The target is a bacterial phosphate propanoyltransferase. The site in question is a patch of strands and loops with a helix alongside, where hydrophobic side chains mingle with positively charged ones.

Here is the target: MGLKQKESLISDISEIRLVEINTIMNHTVPIEVSARHIHLSQNDLDILFGKGYKLTEFKKISQPGQFASREVVKIVGHKSQFDNVRIIGPIRKQTQLEISATDAYQLGIEPQVRISGDLNGTNGDVKVVGLHGKIDLTSGVIIAQRHLHIEPEKMSEFGLKHDQLISIKTDGIRSVVFNNVAVRSRYGEDVLFFQLDVDEANAAGIKNGGEGEIVV

And here is our starting nanobody: QVQLQESGGGLVQAGGSLRLSCTTSGRTYDILYMSWFRQAPGEEREFVGAINVVFGSTDYADSVKGRFTISRDNAKNTFYLQMNSLKTEDTAVYYCAALADSPHYLFGLEDYWGQGTQVTVSS

Predicted structure:
Amino acid sequence: MGLKQKESLISDISEIRLVEINTIMNHTVPIEVSARHIHLSQNDLDILFGKGYKLTEFKKISQPGQFASREVVKIVGHKSQFDNVRIIGPIRKQTQLEISATDAYQLGIEPQVRISGDLNGTNGDVKVVGLHGKIDLTSGVIIAQRHLHIEPEKMSEFGLKHDQLISIKTDGIRSVVFNNVAVRSRYGEDVLFFQLDVDEANAAGIKNGGEGEIVV
Amino acid sequence: QVQLQESGGGLVQAGGSLRLSCTTSGRTYDILYMSWFRQAPGEEREFVGAINVVFGSTDYADSVKGRFTISRDNAKNTFYLQMNSLKTEDTAVYYCAALADSPHYLFGLEDYWGQGTQVTVSS
């Protein structure tokens, strides 16, 4: 009863701890901190820069097929404006402005938190000014839901599903556990990066190039 | 990081000309726009003009249009402000500024400023 049973229990606990350690050895993901930016439809690009205009690639970004363009726009709100907001290519079906909550306060507007591309019922209430024209953007202004881009193979390896909500922990003196991180995994479109806006990154004391750990 | 240094300021009589230089160094390939600003004592900093590095197009404040010209040399490390038909009202410290890619944020843009160069236009 005594030593034999204690030794068996200790062995069982050790195996459980090894399994827990392997399970808890959660995946580390790189962090990108996204500043305010806009994606344009072809129609809006034509109005802002001229018919048939094509965006000029400044540099490729982490997600395949996407690029930071050399072109910028002005964003004019009720209270203030941002003179130089980066356009991200390629063109999309619908124009989308992504800003932080702090940016929204400065502009005097009240956007919703949304997944990129989910623009039905969103607010606008800004003017977008380009080189050769301007538009009134009545919808498509969002605060982007924090999200994890991940390749489908890695998503399966990590035991995750597209549109799953997860938590990611940061390190350091201002560490944060970010809940409600949306998993985004589309073939040929998503490469592993946890994306935050500037407000979220500042709360956690992190910069572009930091790391987070998936907790669930 | 982009570094900027102005030169070519000085004393000039009204009606005269002066050419300012803005020498760039560091991460110059990250620059999207170069601008000139000026500030007279007791005044707010005023936009003078800018050049879009991508398109080469220029834009100027109404107060200097037709008199000032922004250009760059072929080496791409120096931008110029050619100031002609100078007036006493043009007296100010002149700053060059670069709008460039941020090293800290994806899609972010940052402003970099020179130290300024004094231009004094005497009557």

Every structure and binding effect here is computed, and none is an experimental measurement. Residues are numbered sequentially along each chain, without an antibody numbering scheme.

Initially, the binder's CDR3 loop makes most of the contacts. Its Asp101 forms salt bridges with target Lys59 and Arg86, Leu106 pairs backbones with target Val33 and Ala35, and Tyr105 and Phe107 supply aromatic packing.

## Design 1

Modeling suggests that, with Val54Ala + Leu106Met, the binder gains a great deal of affinity. In CDR3, Met106 keeps the backbone hydrogen bonds and lies against target Glu32 and Ser34 instead of Ile61. In CDR2, the smaller Ala54 releases target Arg70, which now pairs with binder Asp30. Either swap could be responsible, and both carry forward as the running best.

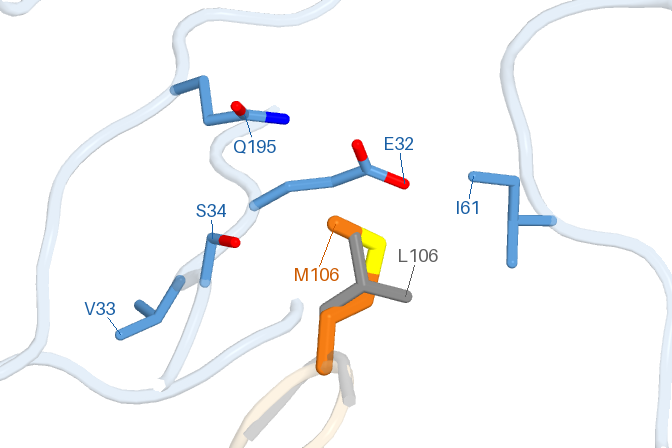
Leu106Met near target Glu32, Ser34 and Ile61, with the old side chain gray, the new one orange and target residues blue. Each close-up shows one of several predicted models, with close polar atoms joined by dashes; the discussion ignores those that don't recur across predictions.

## Design 2

Predicted binding by Asn52Gln + Phe55Met + Asp101Gln trails the running best by a wide margin. Met55 loses the ring's packing around target Val72 and Leu131, and Gln101 replaces the salt bridges with a hydrogen bond to target Arg86. Both losses plausibly hurt, while Gln52 adds little contact in the shifted pose.

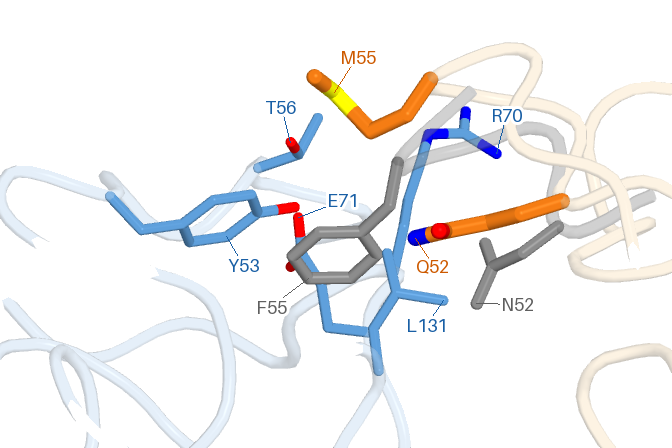
Phe55Met + Asn52Gln near target Thr56, Arg70 and Leu131, with the old binder overlaid on the new pose.

## Design 3

Binding-wise, His104Tyr + Phe107Gly is predicted to be severely impaired. In CDR3, Tyr104 loses the backbone hydrogen bond to target Asn208, and Gly107 gives up packing against target His37, Ile61 and Ile88. The binder also moves, and we cannot divide the blame.

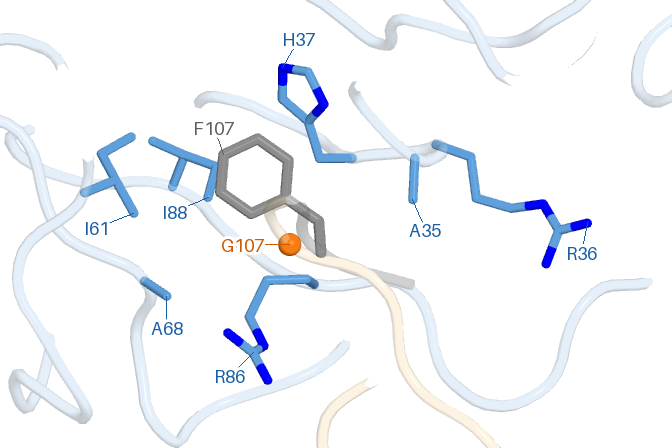
Phe107Gly near target His37, Ile61 and Ile88.

## Design 4

The binder with Thr28Arg + Phe55Gly is expected to bind less avidly than the running best. Position 28, in CDR1, makes no lasting contact before or after. The likelier cause is losing the ring at 55, which covered target Val72 and Leu131.

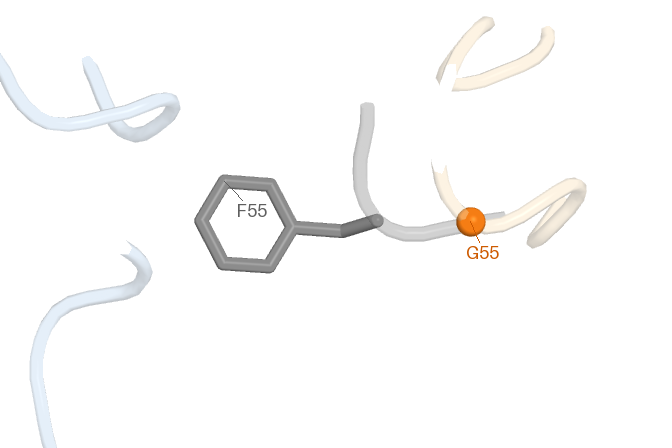
Phe55Gly, with the old binder overlaid on the new pose and no target residue near enough to draw.

## Design 5

With Tyr29Met + His104Tyr + Gly108Tyr, modeled affinity falls sharply. Positions 29 and 104 keep their contacts, and Tyr108 adds packing against target Ala35 and Arg36. These local contacts don't explain the fall, though losing binder Asp30's salt bridge to target Arg70 may contribute.

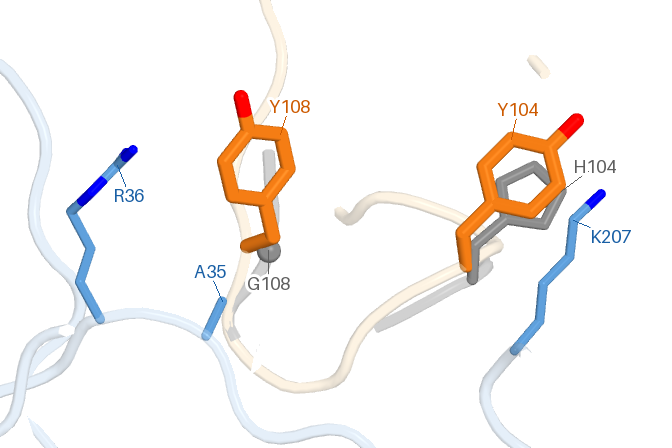
His104Tyr + Gly108Tyr near target Ala35, Arg36 and Lys207.

## Design 6

Computed binding by Leu99His + Tyr105Ser + Phe107Tyr falls far short of the running best. The binder cannot be placed reliably, so its new contacts are unknown. Removing the Tyr105 ring from target Val33 and Val198 is one possible cost.

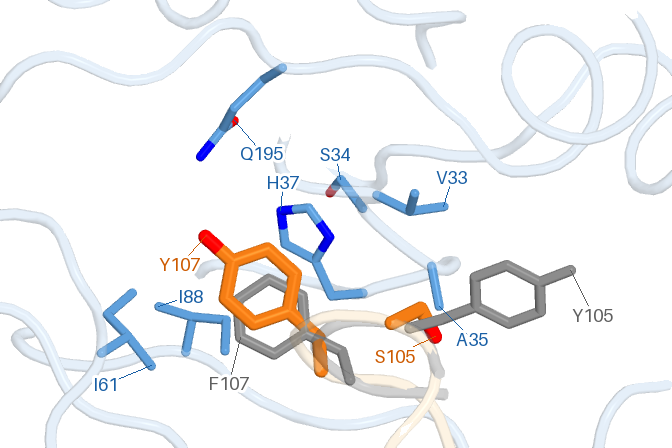
Phe107Tyr + Tyr105Ser near target Val33, His37 and Ile88.

## Design 7

For binding, Phe55Leu + His104Tyr + Phe107Ser is a large predicted setback. Tyr104 keeps its contacts and Ser107 hydrogen-bonds to the backbone of target Ala35. But the pose changes, Leu55 finds no stable partner, and binder Asp30 loses its salt bridge, which together may outweigh that bond.

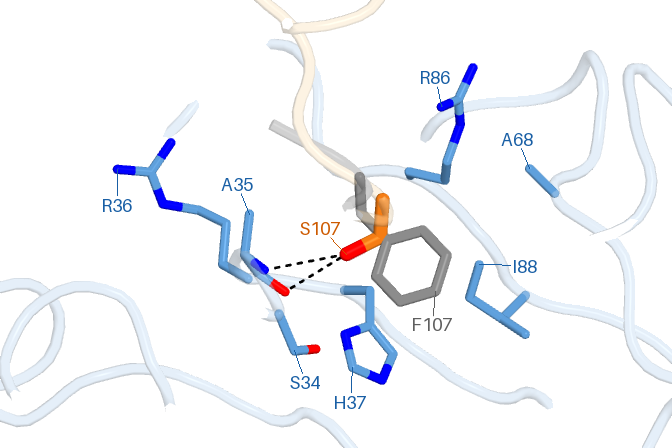
Phe107Ser near target Ala35 and His37.

## Design 8

The binder with Tyr29Arg + Leu32Met should, by prediction, bind less tightly than the running best. In CDR1, position 29 still only grazes target Phe58, while Met32 leaves target Val72 and Asn84 for Phe58 and Arg70. The binder shifts and Asp30's salt bridge breaks, perhaps explaining the loss.

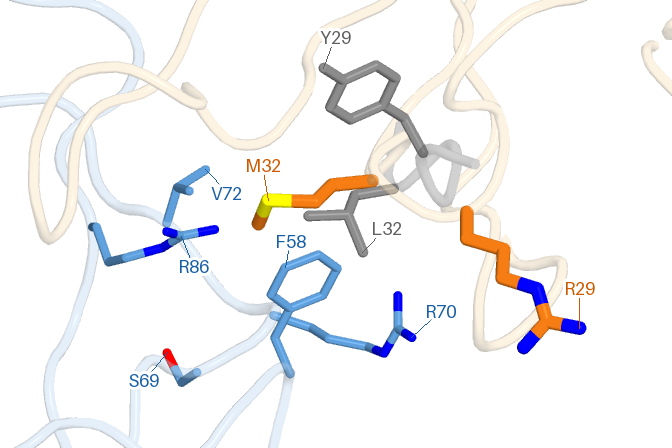
Leu32Met + Tyr29Arg near target Phe58, Arg70 and Val72, with the old binder overlaid on the new pose.

## Design 9

Modeling suggests that Asp30Pro + Asn52Ser costs considerable affinity. Pro30 still rests on target Phe58 but has no charge to offer Arg70, which binder Ser52 merely brushes in the altered pose. Leaving that arginine unpaired is a plausible cause.

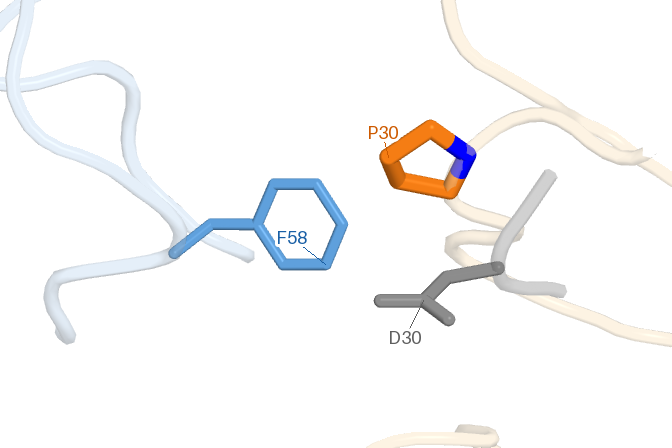
Asp30Pro near target Phe58, with the old binder overlaid on the new pose.

## Design 10

Predicted binding by Asn52Ser + His104Tyr lags far behind the running best. Position 52 stays marginal and Tyr104 preserves the contacts with target Lys207 and Asn208. The damage may be indirect, since the binder moves and its Asp30 parts from target Phe58 and Arg70.

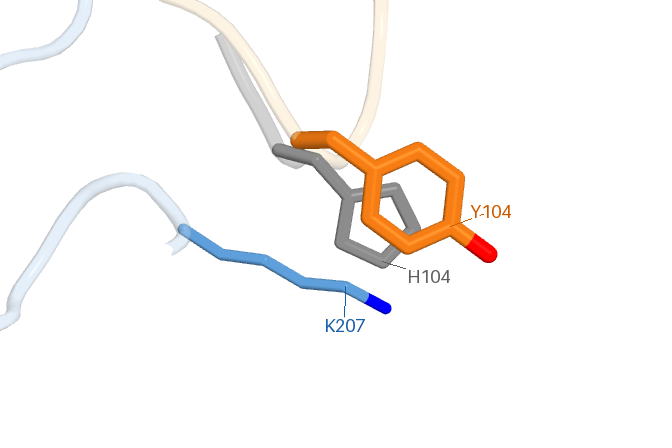
His104Tyr beside target Lys207.

## Design 11

Binding-wise, His104Tyr + Met106Tyr is modeled as greatly weakened. Tyr106 keeps the backbone pairing and adds a hydrogen bond to target Ser62. However, Tyr104 loses its bond to target Asn208 and binder Phe55 leaves target Val72, so the larger rings may fit poorly together.

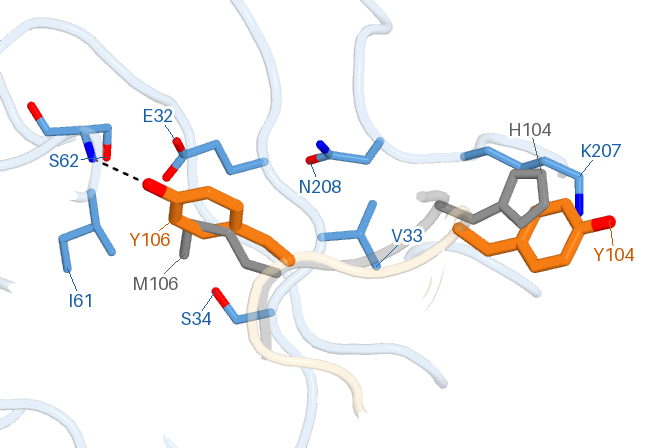
Met106Tyr + His104Tyr near target Ser62, Lys207 and Asn208.

## Design 12

The binder with Leu32Phe + Asn52Ser + Met106Tyr is expected to bind far less avidly than the running best. Larger rings replace side chains already packed against target Val72 and Glu32, so crowding is conceivable, but no trustworthy pose emerges to show it.

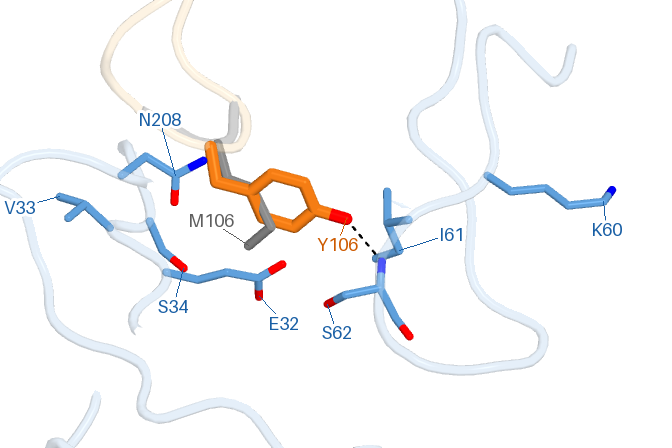
Met106Tyr near target Glu32, Ile61 and Ser62.

## Design 13

With Leu32Phe + Leu99Val, modeled affinity drops steeply. Phe32 keeps target Val72 but loses Asn84, which binder Val99 picks up from CDR3. Binder Phe55 also slips off target Val72, yet these modest changes hardly explain so large a drop.

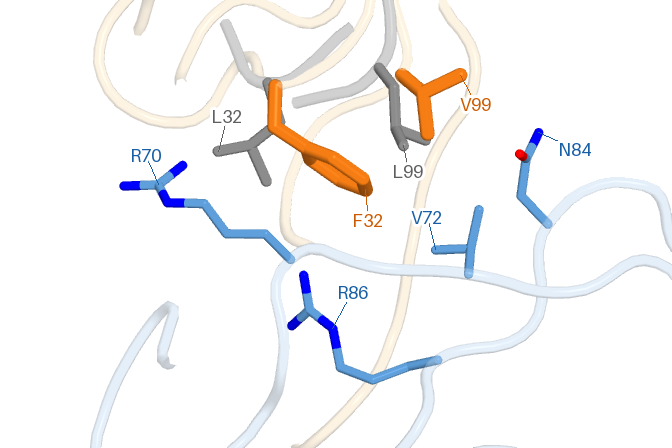
Leu32Phe + Leu99Val near target Val72 and Asn84, with the old binder overlaid on the new pose.

## Design 14

Computed binding by Leu32Trp + Gly108Tyr is far below that of the running best. We get no dependable pose. Leu32 sat against target Val72 and Asn84, and Gly108 skimmed target Ala35, so the added bulk may be hard to accommodate.

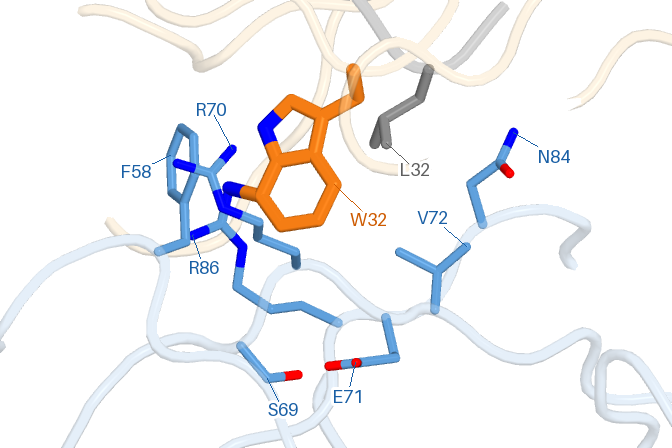
Leu32Trp near target Phe58, Val72 and Asn84.

## Design 15

Binding-wise, Asp30Ala + Asn52Asp + Phe107Gly is predicted to be improved. The salt bridge to target Arg70 passes from binder position 30 to Asp52, and in the shifted pose binder Leu32 packs against that arginine and hydrogen-bonds to it through its own backbone. Gly107 surrenders the packing on target His37, Ile61 and Ile88.

That glycine also appears in design 3, with the opposite outcome, so context matters. The new grip on target Arg70 may compensate for the missing ring, though no swap is isolated. All three join the running best.

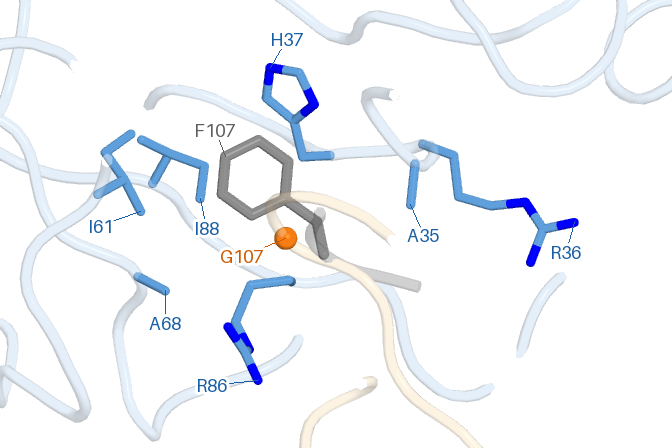
Phe107Gly near target His37, Arg86 and Ile88.

## Design 16

The binder with Tyr105Val + Gly107Leu is expected to bind less avidly than this new running best. Leu107 restores packing on target His37 and Ile88, while Val105 keeps target Val33 but loses Ala35 and Val198. Refilling position 107 apparently does not make up for shortening 105.

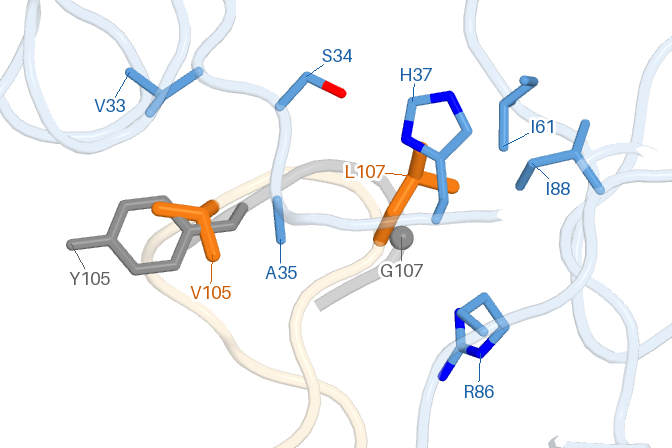
Gly107Leu + Tyr105Val near target Val33, His37 and Ile88.

## Design 17

Modeling suggests that, with Tyr105Ser + Met106Ile + Leu109Ser, the binder loses affinity. Ile106 preserves the backbone pairing, but Ser105 no longer reaches target Val198, and Ser109 abandons leucine's packing along target Asn84, Val85 and Arg86. Reduced nonpolar contact from CDR3 is the likely cost.

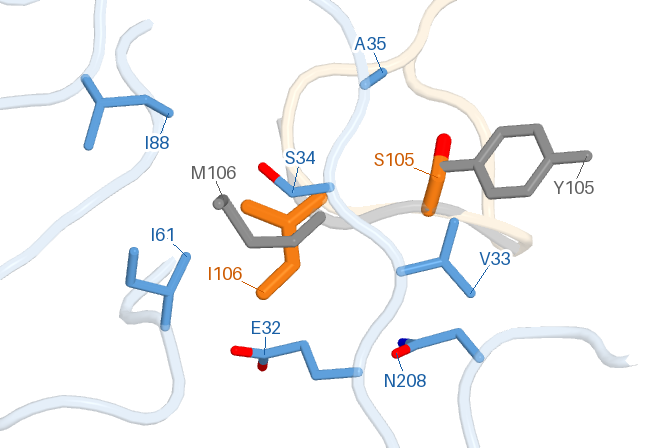
Met106Ile + Tyr105Ser near target Glu32, Val33 and Ile61.

## Design 18

Predicted binding by Asp52Tyr + Asp101Gln + Gly108Tyr trails the running best badly. No reliable placement is found. The swaps add bulk at 108 and remove the charges that paired with target Arg70, Lys59 and Arg86, and either change could matter.

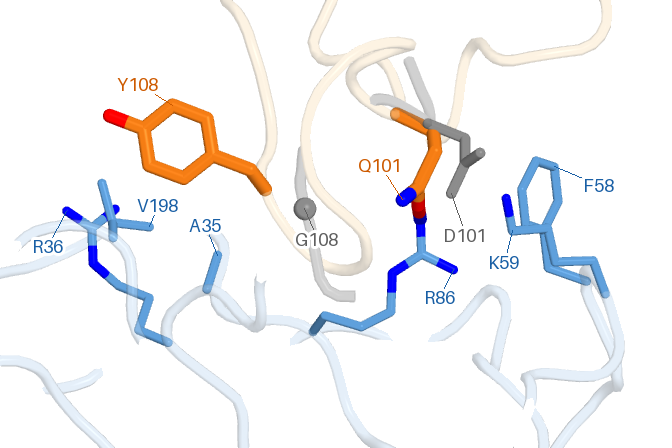
Asp101Gln + Gly108Tyr near target Ala35, Lys59 and Arg86.

## What the target wants

The overall best is design 15, carrying Asp30Ala + Asn52Asp + Val54Ala + Leu106Met + Phe107Gly. It is predicted to bind far better than the start, with moderate confidence in the modeled interface.

Its sequence is: QVQLQESGGGLVQAGGSLRLSCTTSGRTYAILYMSWFRQAPGEEREFVGAIDVAFGSTDYADSVKGRFTISRDNAKNTFYLQMNSLKTEDTAVYYCAALADSPHYMGGLEDYWGQGTQVTVSS

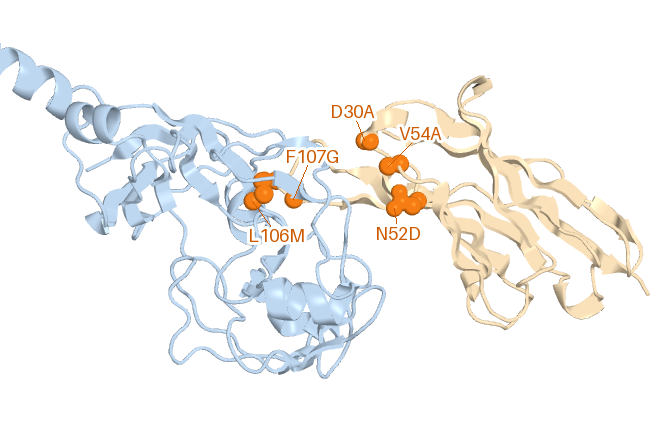
The whole final complex, with the target pale blue, the binder pale orange and side chains that differ from the start as orange spheres.

Because swaps always come in groups, the lessons for single positions are inferences. The predictions favor acidic side chains facing the target's basic ones: binder Asp52 against target Arg70, and binder Asp101 against target Lys59 and Arg86. They also favor a CDR3 whose Met106 pairs backbones with target Val33 and Ala35, whose Tyr105 reaches target Val198, and whose Leu109 covers target Asn84 through Arg86. Elsewhere on the binder, they favor keeping Leu32, Phe55 and His104, while position 107 can go without a side chain in a suitable setting.

They disfavor combinations that remove those charge pairs without replacement, trim binder positions 55, 105 or 109, or put larger aromatic rings at binder positions 32, 104, 106 or 108.